Researcher: The target is protein p10 from Alphabaculovirus: MSKPSILTQILDAVRAVDSKVTALQTQVDQLVEDSKTLEALTDQLGELDNKVSDIQSMLSVEEELPEPPAPAPEPELPEIPDVPGLRRSRKQ

The starting design is an 85-residue minibinder: QPSPEEREELKEILRILISQREIMRKTEEAFRELARILEKLKRRKDPGGPKKLEQIAKEIKQRWQQEFIELQLILVLVRIVEKAD

Structure prediction before any mutation:
């Protein structure tokens, strides 16, 4: 075992911090990407709400006309997003 | 004054420290962007998502701040060694 100088000990500490800082940078970048995805999904939900309100308004005007036959409607949203949060490699 | 070996070690330390400062600056910018997005999400009354993201961000920021303090201590040590020699 060599005798570590003070500069060698400082270099070891700097390298340890460098490893931790690099890992934290990656985690923050991933969190920003996840947040942008959530922002986009929230915007899409807002747009869907507007379209539903528009359709409801149109149907209120059309209720002065005879009722159409009872269809088998598909009121479901096309895709339900996963729980928002930290993901390991969602956007690779 | 410092030996050739000590000069090379000091150069390497300074090179890494300069790189770490740039990474820390970019990380701060990323935190600012995250704060903007979280504020926008809070205004939309979205269910639960902004609170979980905010909690995770606070945990990562605390660890980042610990590394920032350690880096500042290392800079002080480097200046002491540089002045001693």
């Amino acid at each position: 075992m060599s005798k570590p100088s003070i500069l060698t000990q400082i270099l070891d500490a700097v390298r340890a911090v460098d490893s931790k800082v690099t890992a934290l940078q990656t985690q923050v970048d991933q969190l920003v990407e996840d947040s942008k995805t959530l922002e986009a999904l929230t915007d899409q939900l807002g747009e869907l709400d507007n379209k539903v309100s528009d359709i409801q308004s149109m149907l209120s005007v059309e209720e002065e006309l005879p009722e159409p036959p009872a269809p088998a409607p598909e009121p479901e949203l096309p895709e339900i997003p996963d729980v928002p949060g930290l993901r390991r490699s969602r956007k690779q | 004054q410092p030996s050739p070996e000590e000069r090379e070690e000091l150069k390497e330390i300074l090179r890494i420290l300069i790189s770490q400062r740039e990474i820390m600056r970019k990380t701060e910018e990323a935190f600012r962007e995250l704060a903007r997005i979280l504020e926008k999400l809070k205004r939309r009354k979205d269910p639960g998502g902004p609170k979980k993201l905010e909690q995770i961000a606070k945990e990562i920021k605390q660890r980042w701040q610990q590394e920032f303090i350690e880096l500042q201590l290392i800079l002080v040590l480097v200046r002491i060694v540089e002045k001693a020699d």

Where does it sit?

Modeller: Its two helices lie along a helical stretch of the target, covering a hydrophobic stripe that includes L7, V14, V21, V28 and L31 and reaching the acidic E39 and D43. All structures and binding outcomes here are computed predictions, not measurements. Each mutant is made from, and compared with, the best design so far, called the template.

Researcher: K to R at position 40 with G to H at 49: good idea or bad idea?

Modeller: Good idea; predicted affinity rises. R40 keeps the salt bridge to target E39 but loses the one to D43, while H49 gives the binder's loop a new contact with target L38. Either could be responsible, and both enter the template.

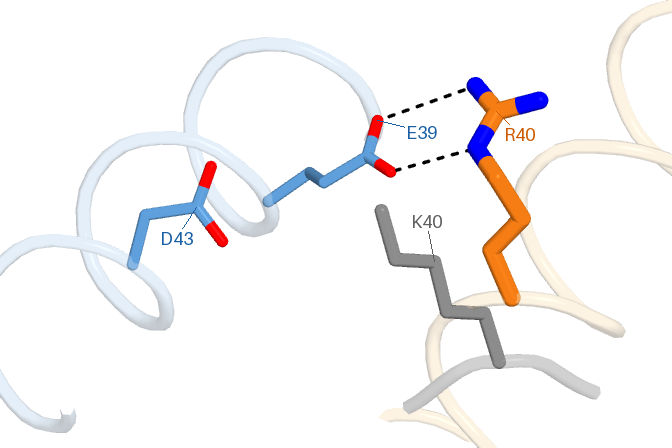
K to R at position 40 near target E39 and D43, with the old side chain gray, the new orange and target residues blue. These views use one predicted model apiece and draw its polar contacts as dashes; the description keeps to bonds found in a majority of the models.

Researcher: Say whether E to D at position 6 with A to V at 30 hurts or helps.

Modeller: It hurts predicted binding badly, leaving no reliable pose. In the template, E6 rests against target L7, and A30 grazes target V28, D29 and V32. Valine may crowd that spot.

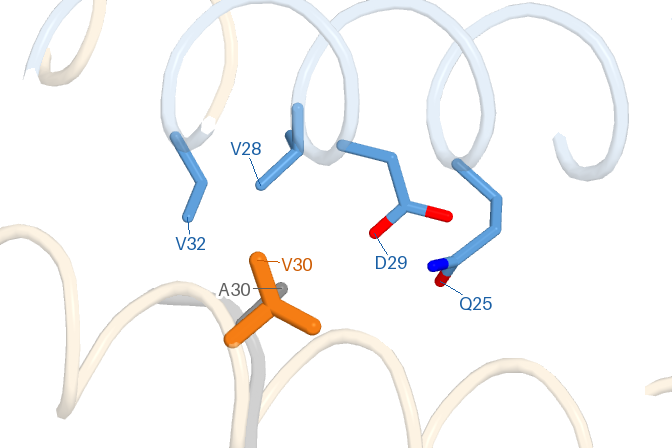
A to V at position 30, overlaid on the template's pose, near target V28, D29 and V32.

Researcher: After E to Q at position 9 and K to R at 26, does it bind more or less avidly?

Modeller: Apparently neither; predicted binding is similar, so the template stays. Q9 still touches target L7 and hydrogen-bonds to T8, which needs no charge. R26 only brushes target Q25.

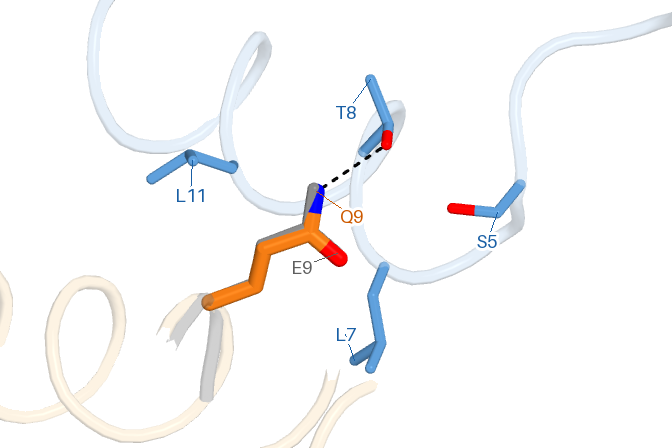
E to Q at position 9 near target L7 and T8, with the old binder overlaid on the new pose.

Researcher: Is R to Y at position 40 with E to L at 67 going to bind worse?

Modeller: Yes, it is predicted to be worse, with an uncertain pose. The mutations remove the charges that paired with target E39 and K20, respectively, but this mutant cannot separate their effects.

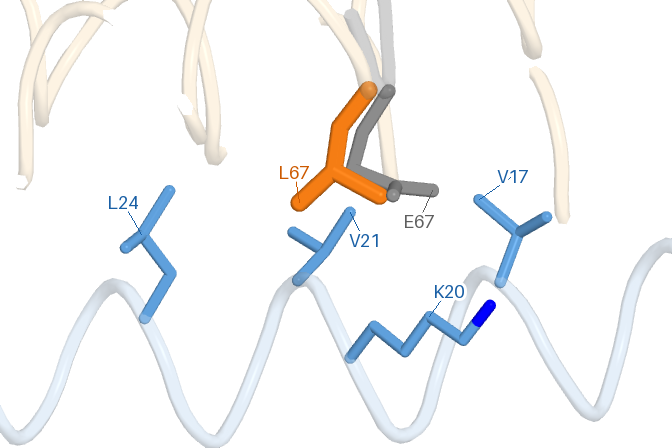
E to L at position 67 near target K20, V21 and L24.

Researcher: Is M to L at position 24, R to Q at 44 and E to D at 67 an improvement?

Modeller: No, a large predicted step backward, without a dependable pose. Binder M24 covered target V21, while R44 and E67 formed salt bridges to target D43 and K20. Disturbing three separate patches may be too much.

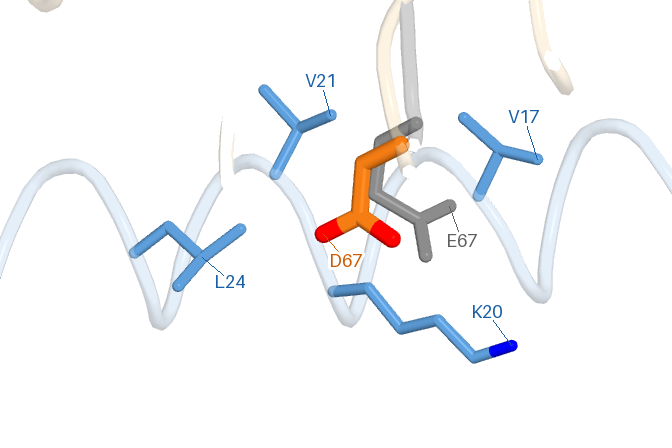
E to D at position 67, overlaid on the template's pose, near target K20 and V21.

Researcher: Is E to L at position 6 with R to F at 40 a gain or a loss?

Modeller: Seemingly a loss, and the modelled placement is unclear. Both mutants with an aromatic at 40 fare worse, suggesting that the salt bridge to target E39 matters, though each carries another mutation.

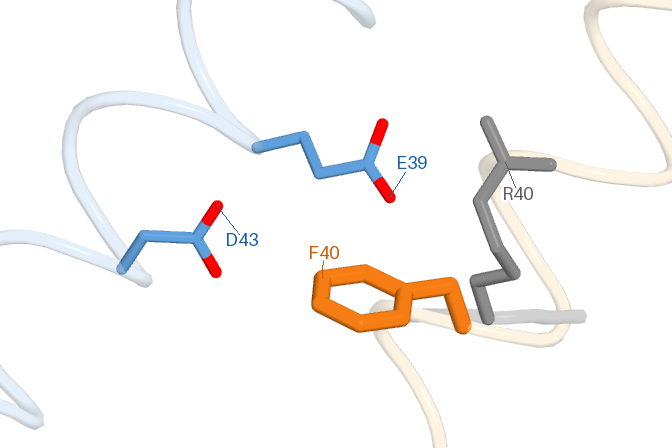
R to F at position 40, overlaid on the template's pose, near target E39 and D43.

Researcher: E to W at position 9, L to Y at 53 and V to W at 81: good idea or bad?

Modeller: Bad idea; predicted binding drops and no clear pose emerges. E9 and V81 met the target around L7, and L53 met target S35. Large rings may not fit there.

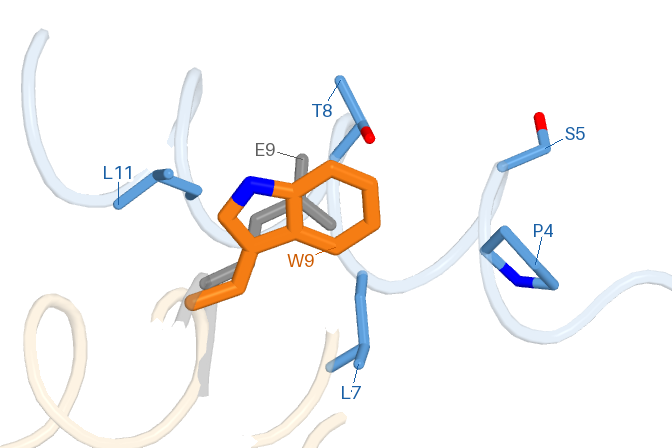
E to W at position 9 near target L7, T8 and L11.

Researcher: Do I to W at position 16, L to F at 34 and I to Y at 37 help or hurt?

Modeller: They hurt greatly in the prediction, which cannot place the binder reliably. The original side chains line the first helix, against target V14, L31 and S35, among others. Bulkier aromatics could hold the helices apart.

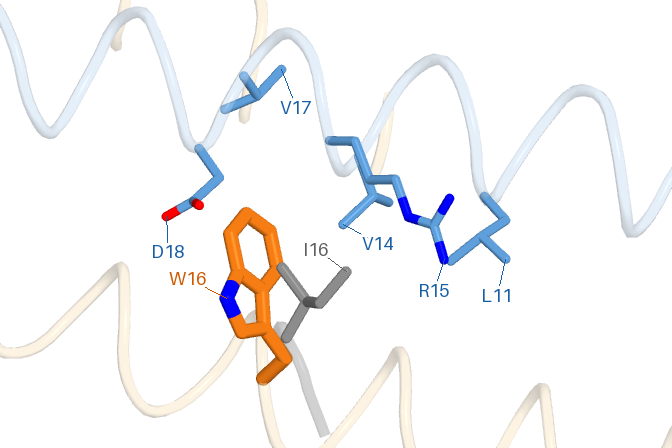
I to W at position 16 near target V14 and D18.

Researcher: After I to T at position 23, A to L at 57 and I to N at 74, is binding more or less avid?

Modeller: Less avid, the prediction suggests, with the pose in doubt. I23 lay against target V21 and Q25, I74 against target A13 and V14, and A57 skimmed target L31. Lost hydrophobic surface or crowding at 57 could contribute.

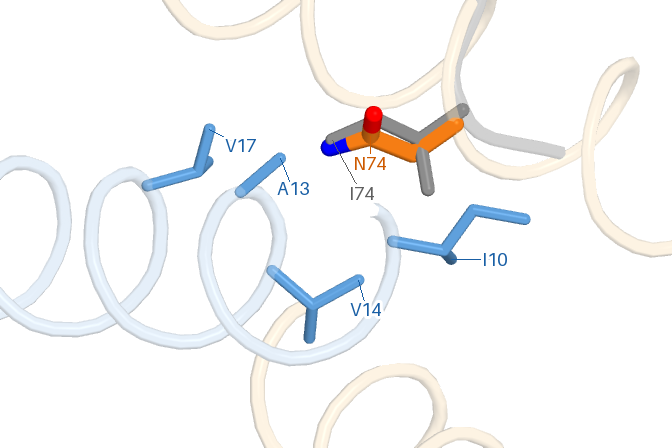
I to N at position 74, overlaid on the template's pose, near target A13 and V14.

Researcher: Will I to L at both positions 16 and 60 bind worse?

Modeller: No, better, as modelled. L16 keeps its contacts with target V14 and D18. L60 reaches target V28 as well as Q27, and binder T27 also settles against V28. Moving the side-chain branch outward may improve the fit. Both mutations join the template.

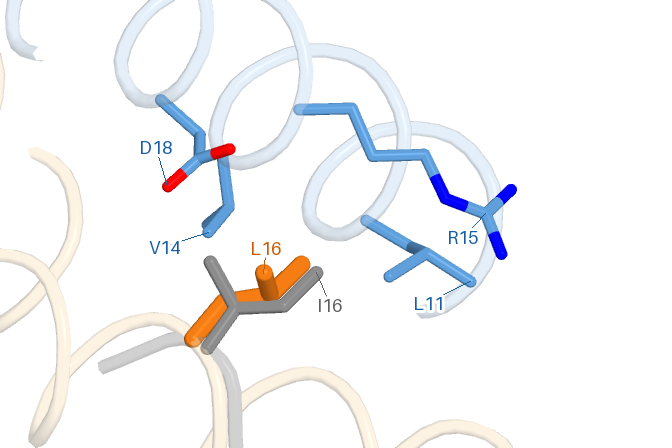
I to L at position 16 near target V14 and D18.

Researcher: Do I to Y at position 23, E to W at 33 and R to F at 63 improve on that?

Modeller: No, predicted binding falls sharply, and no pose is trustworthy. The rings cannot reproduce E33's salt bridge to target K36 or R63's hydrogen bond to target Q27, and Y23 may crowd target V21 and Q25.

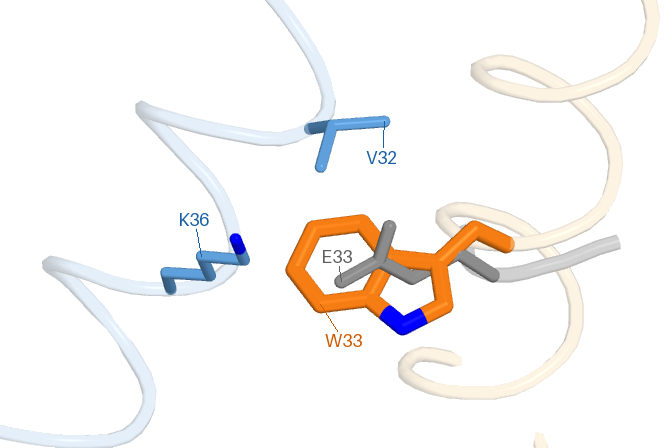
E to W at position 33, overlaid on the template's pose, near target V32 and K36.

Researcher: T to I at position 27, E to L at 67 and I to N at 74: gain or loss?

Modeller: A large predicted gain, and all three are carried forward. I27 spans target L24, Q25 and V28, where threonine met only V28. L67 gives up the salt bridge to target K20 but lies against K20, V21 and now L24. Binder L60 and W64 also close onto target L24 as R63 leaves it. N74 keeps target V14 but loses A13, and L16 loses target D18.

A hydrophobic cluster around target L24 is a plausible explanation. L67 and N74 each appear in an earlier losing mutant, so the accompanying mutations evidently matter.

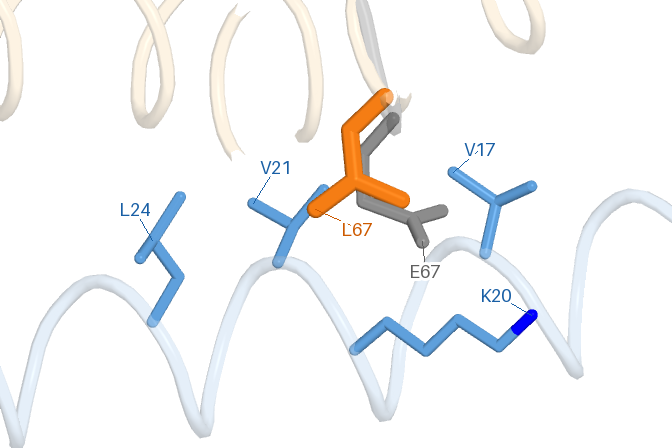
E to L at position 67 near target K20, V21 and L24.

Researcher: Q to N at position 20 with L to A at 77: good idea or bad?

Modeller: Neither, really. Predicted binding holds steady, and the template stays. The shorter N20 touches target D18 but loses the hydrogen bonds to D18 and the V14 backbone. A77 still reaches target I10. New contacts, from E9 to target L11 and L16 to target D18, may compensate.

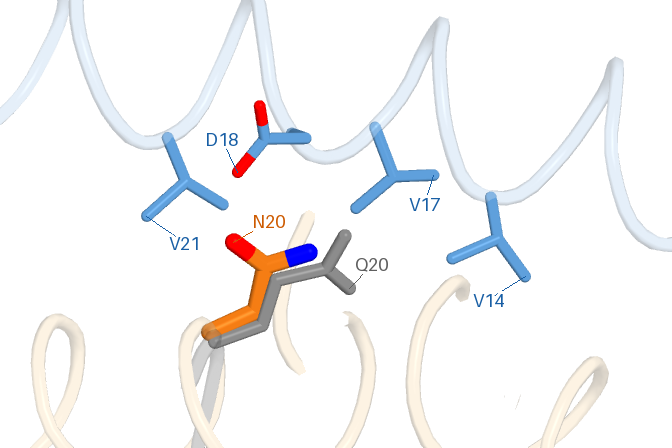
Q to N at position 20 near target V14, V17 and D18.

Researcher: Do Q to N at position 20, I to T at 23 and D to E at 46 help or hurt?

Modeller: Neither, by prediction, so none is kept. N20 again loses the hydrogen bonds, T23 preserves contact with target V21 and Q25, and loop position 46 still has no lasting target contact. Binder L71 and V78 pick up target V17 and I10, respectively.

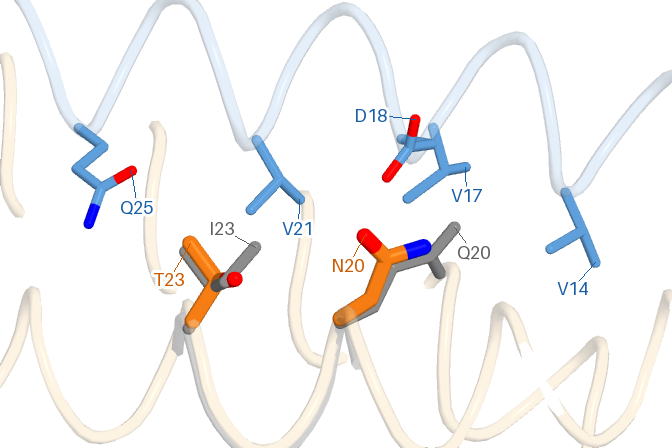
Q to N at position 20 and I to T at 23 near target D18, V21 and Q25.

Researcher: After L to F at position 17 and Q to M at 20, does it bind more or less avidly?

Modeller: Less avidly, it seems from the prediction. F17 still meets target V14, and M20 lies along target V17, D18 and V21 without hydrogen bonds. Asparagine loses those bonds with little overall effect, so altered packing is the likelier cause. Although E9 and L16 gain contacts, I13 loses target I10 and V81 loses target L7.

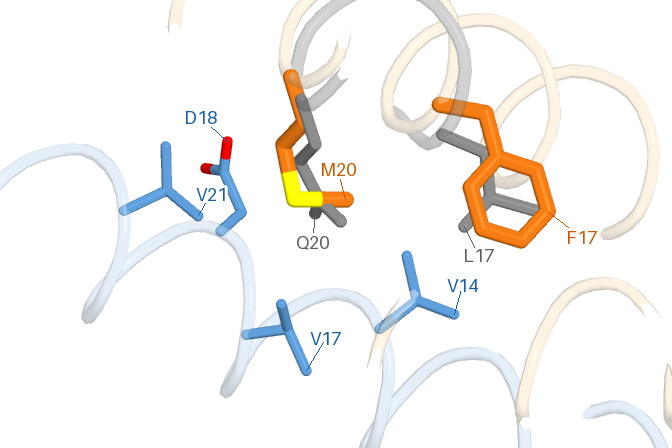
Q to M at position 20 and L to F at 17 near target V14, V17, D18 and V21.

Researcher: Is E to N at position 9 with A to V at 30 going to bind worse?

Modeller: Yes, far worse in the prediction, with no settled pose. N9 may be too short to hydrogen-bond to target T8. Both mutants containing V30 fare very badly, which hints at limited room near target V28, D29 and V32, though neither isolates it.

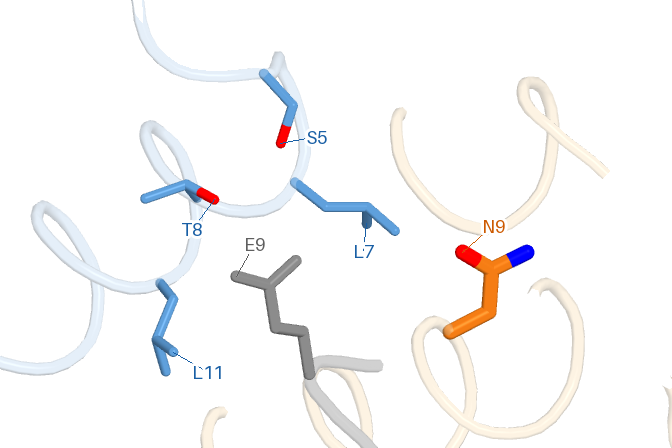
E to N at position 9, overlaid on the template's pose, near target L7 and T8.

Researcher: Is E to Q at position 9 with Q to N at 20 an improvement?

Modeller: No, predicted binding is roughly equal, and the template stands. Q9 retains the hydrogen bond to target T8, N20 contacts only target D18, and binder L71 gains target V17. Glutamine's similar length probably lets it stand in for glutamate.

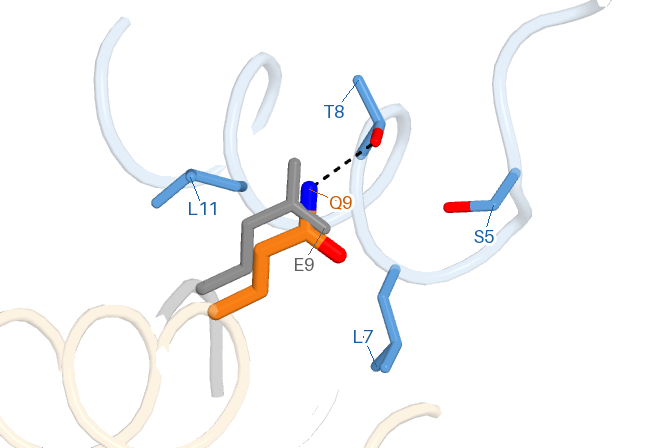
E to Q at position 9 near target L7 and T8.

Researcher: Q to N at position 20 with R to T at 63: gain or loss?

Modeller: Seemingly a wash for predicted binding, so neither is adopted. T63 trades a hydrogen bond to target Q27 for contact with L24, and N20 rests against target D18 and V21. Extra packing by binder L16 and L71 may offset the lost hydrogen bonds.

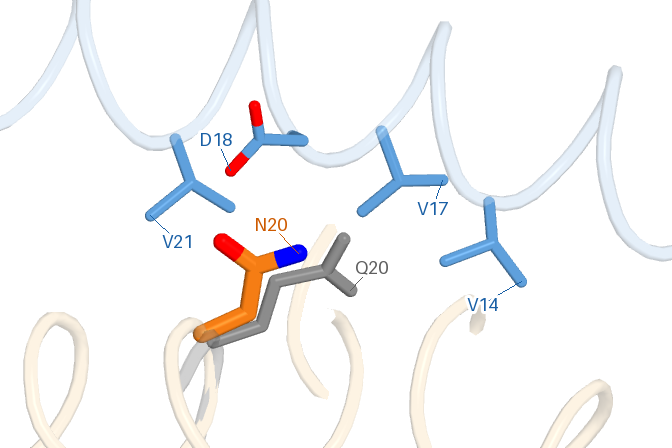
Q to N at position 20 near target D18 and V21.

Researcher: Which design comes out best overall?

Modeller: The current template, predicted to bind far better than the start: QPSPEEREELKEILRLLISQREIMRKIEEAFRELARILERLKRRKDPGHPKKLEQIAKELKQRWQQLFIELQLNLVLVRIVEKAD

It carries L16, I27, R40, H49, L60, L67 and N74, and its interface is modelled with confidence.

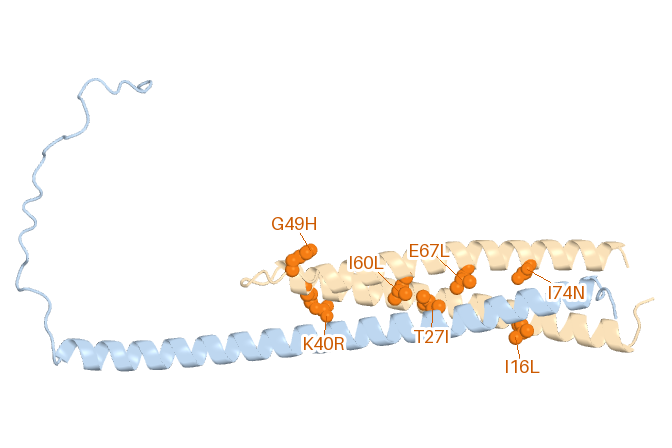
The final complex, with the target pale blue, the binder pale orange and side chains that differ from the start as orange spheres.

Researcher: What does this target want from a binder?

Modeller: The predictions favor aliphatic side chains along its hydrophobic stripe. Binder I27, L60 and L67, joined by the existing W64, surround target L24, while I13, L16 and L17 cover the target from L7 to V14. Toward the ends, they favor a positive side chain at binder positions 40 and 44, facing target E39 and D43, and glutamate or glutamine at 9 to hydrogen-bond to target T8. The hydrogen bonds from binder positions 20 and 63 look more dispensable.

They also favor keeping binder position 30 small and avoiding new F, Y or W residues at the interface, since every mutant that adds one fares worse. Because the mutations always come in groups, each of these single-position preferences remains an inference.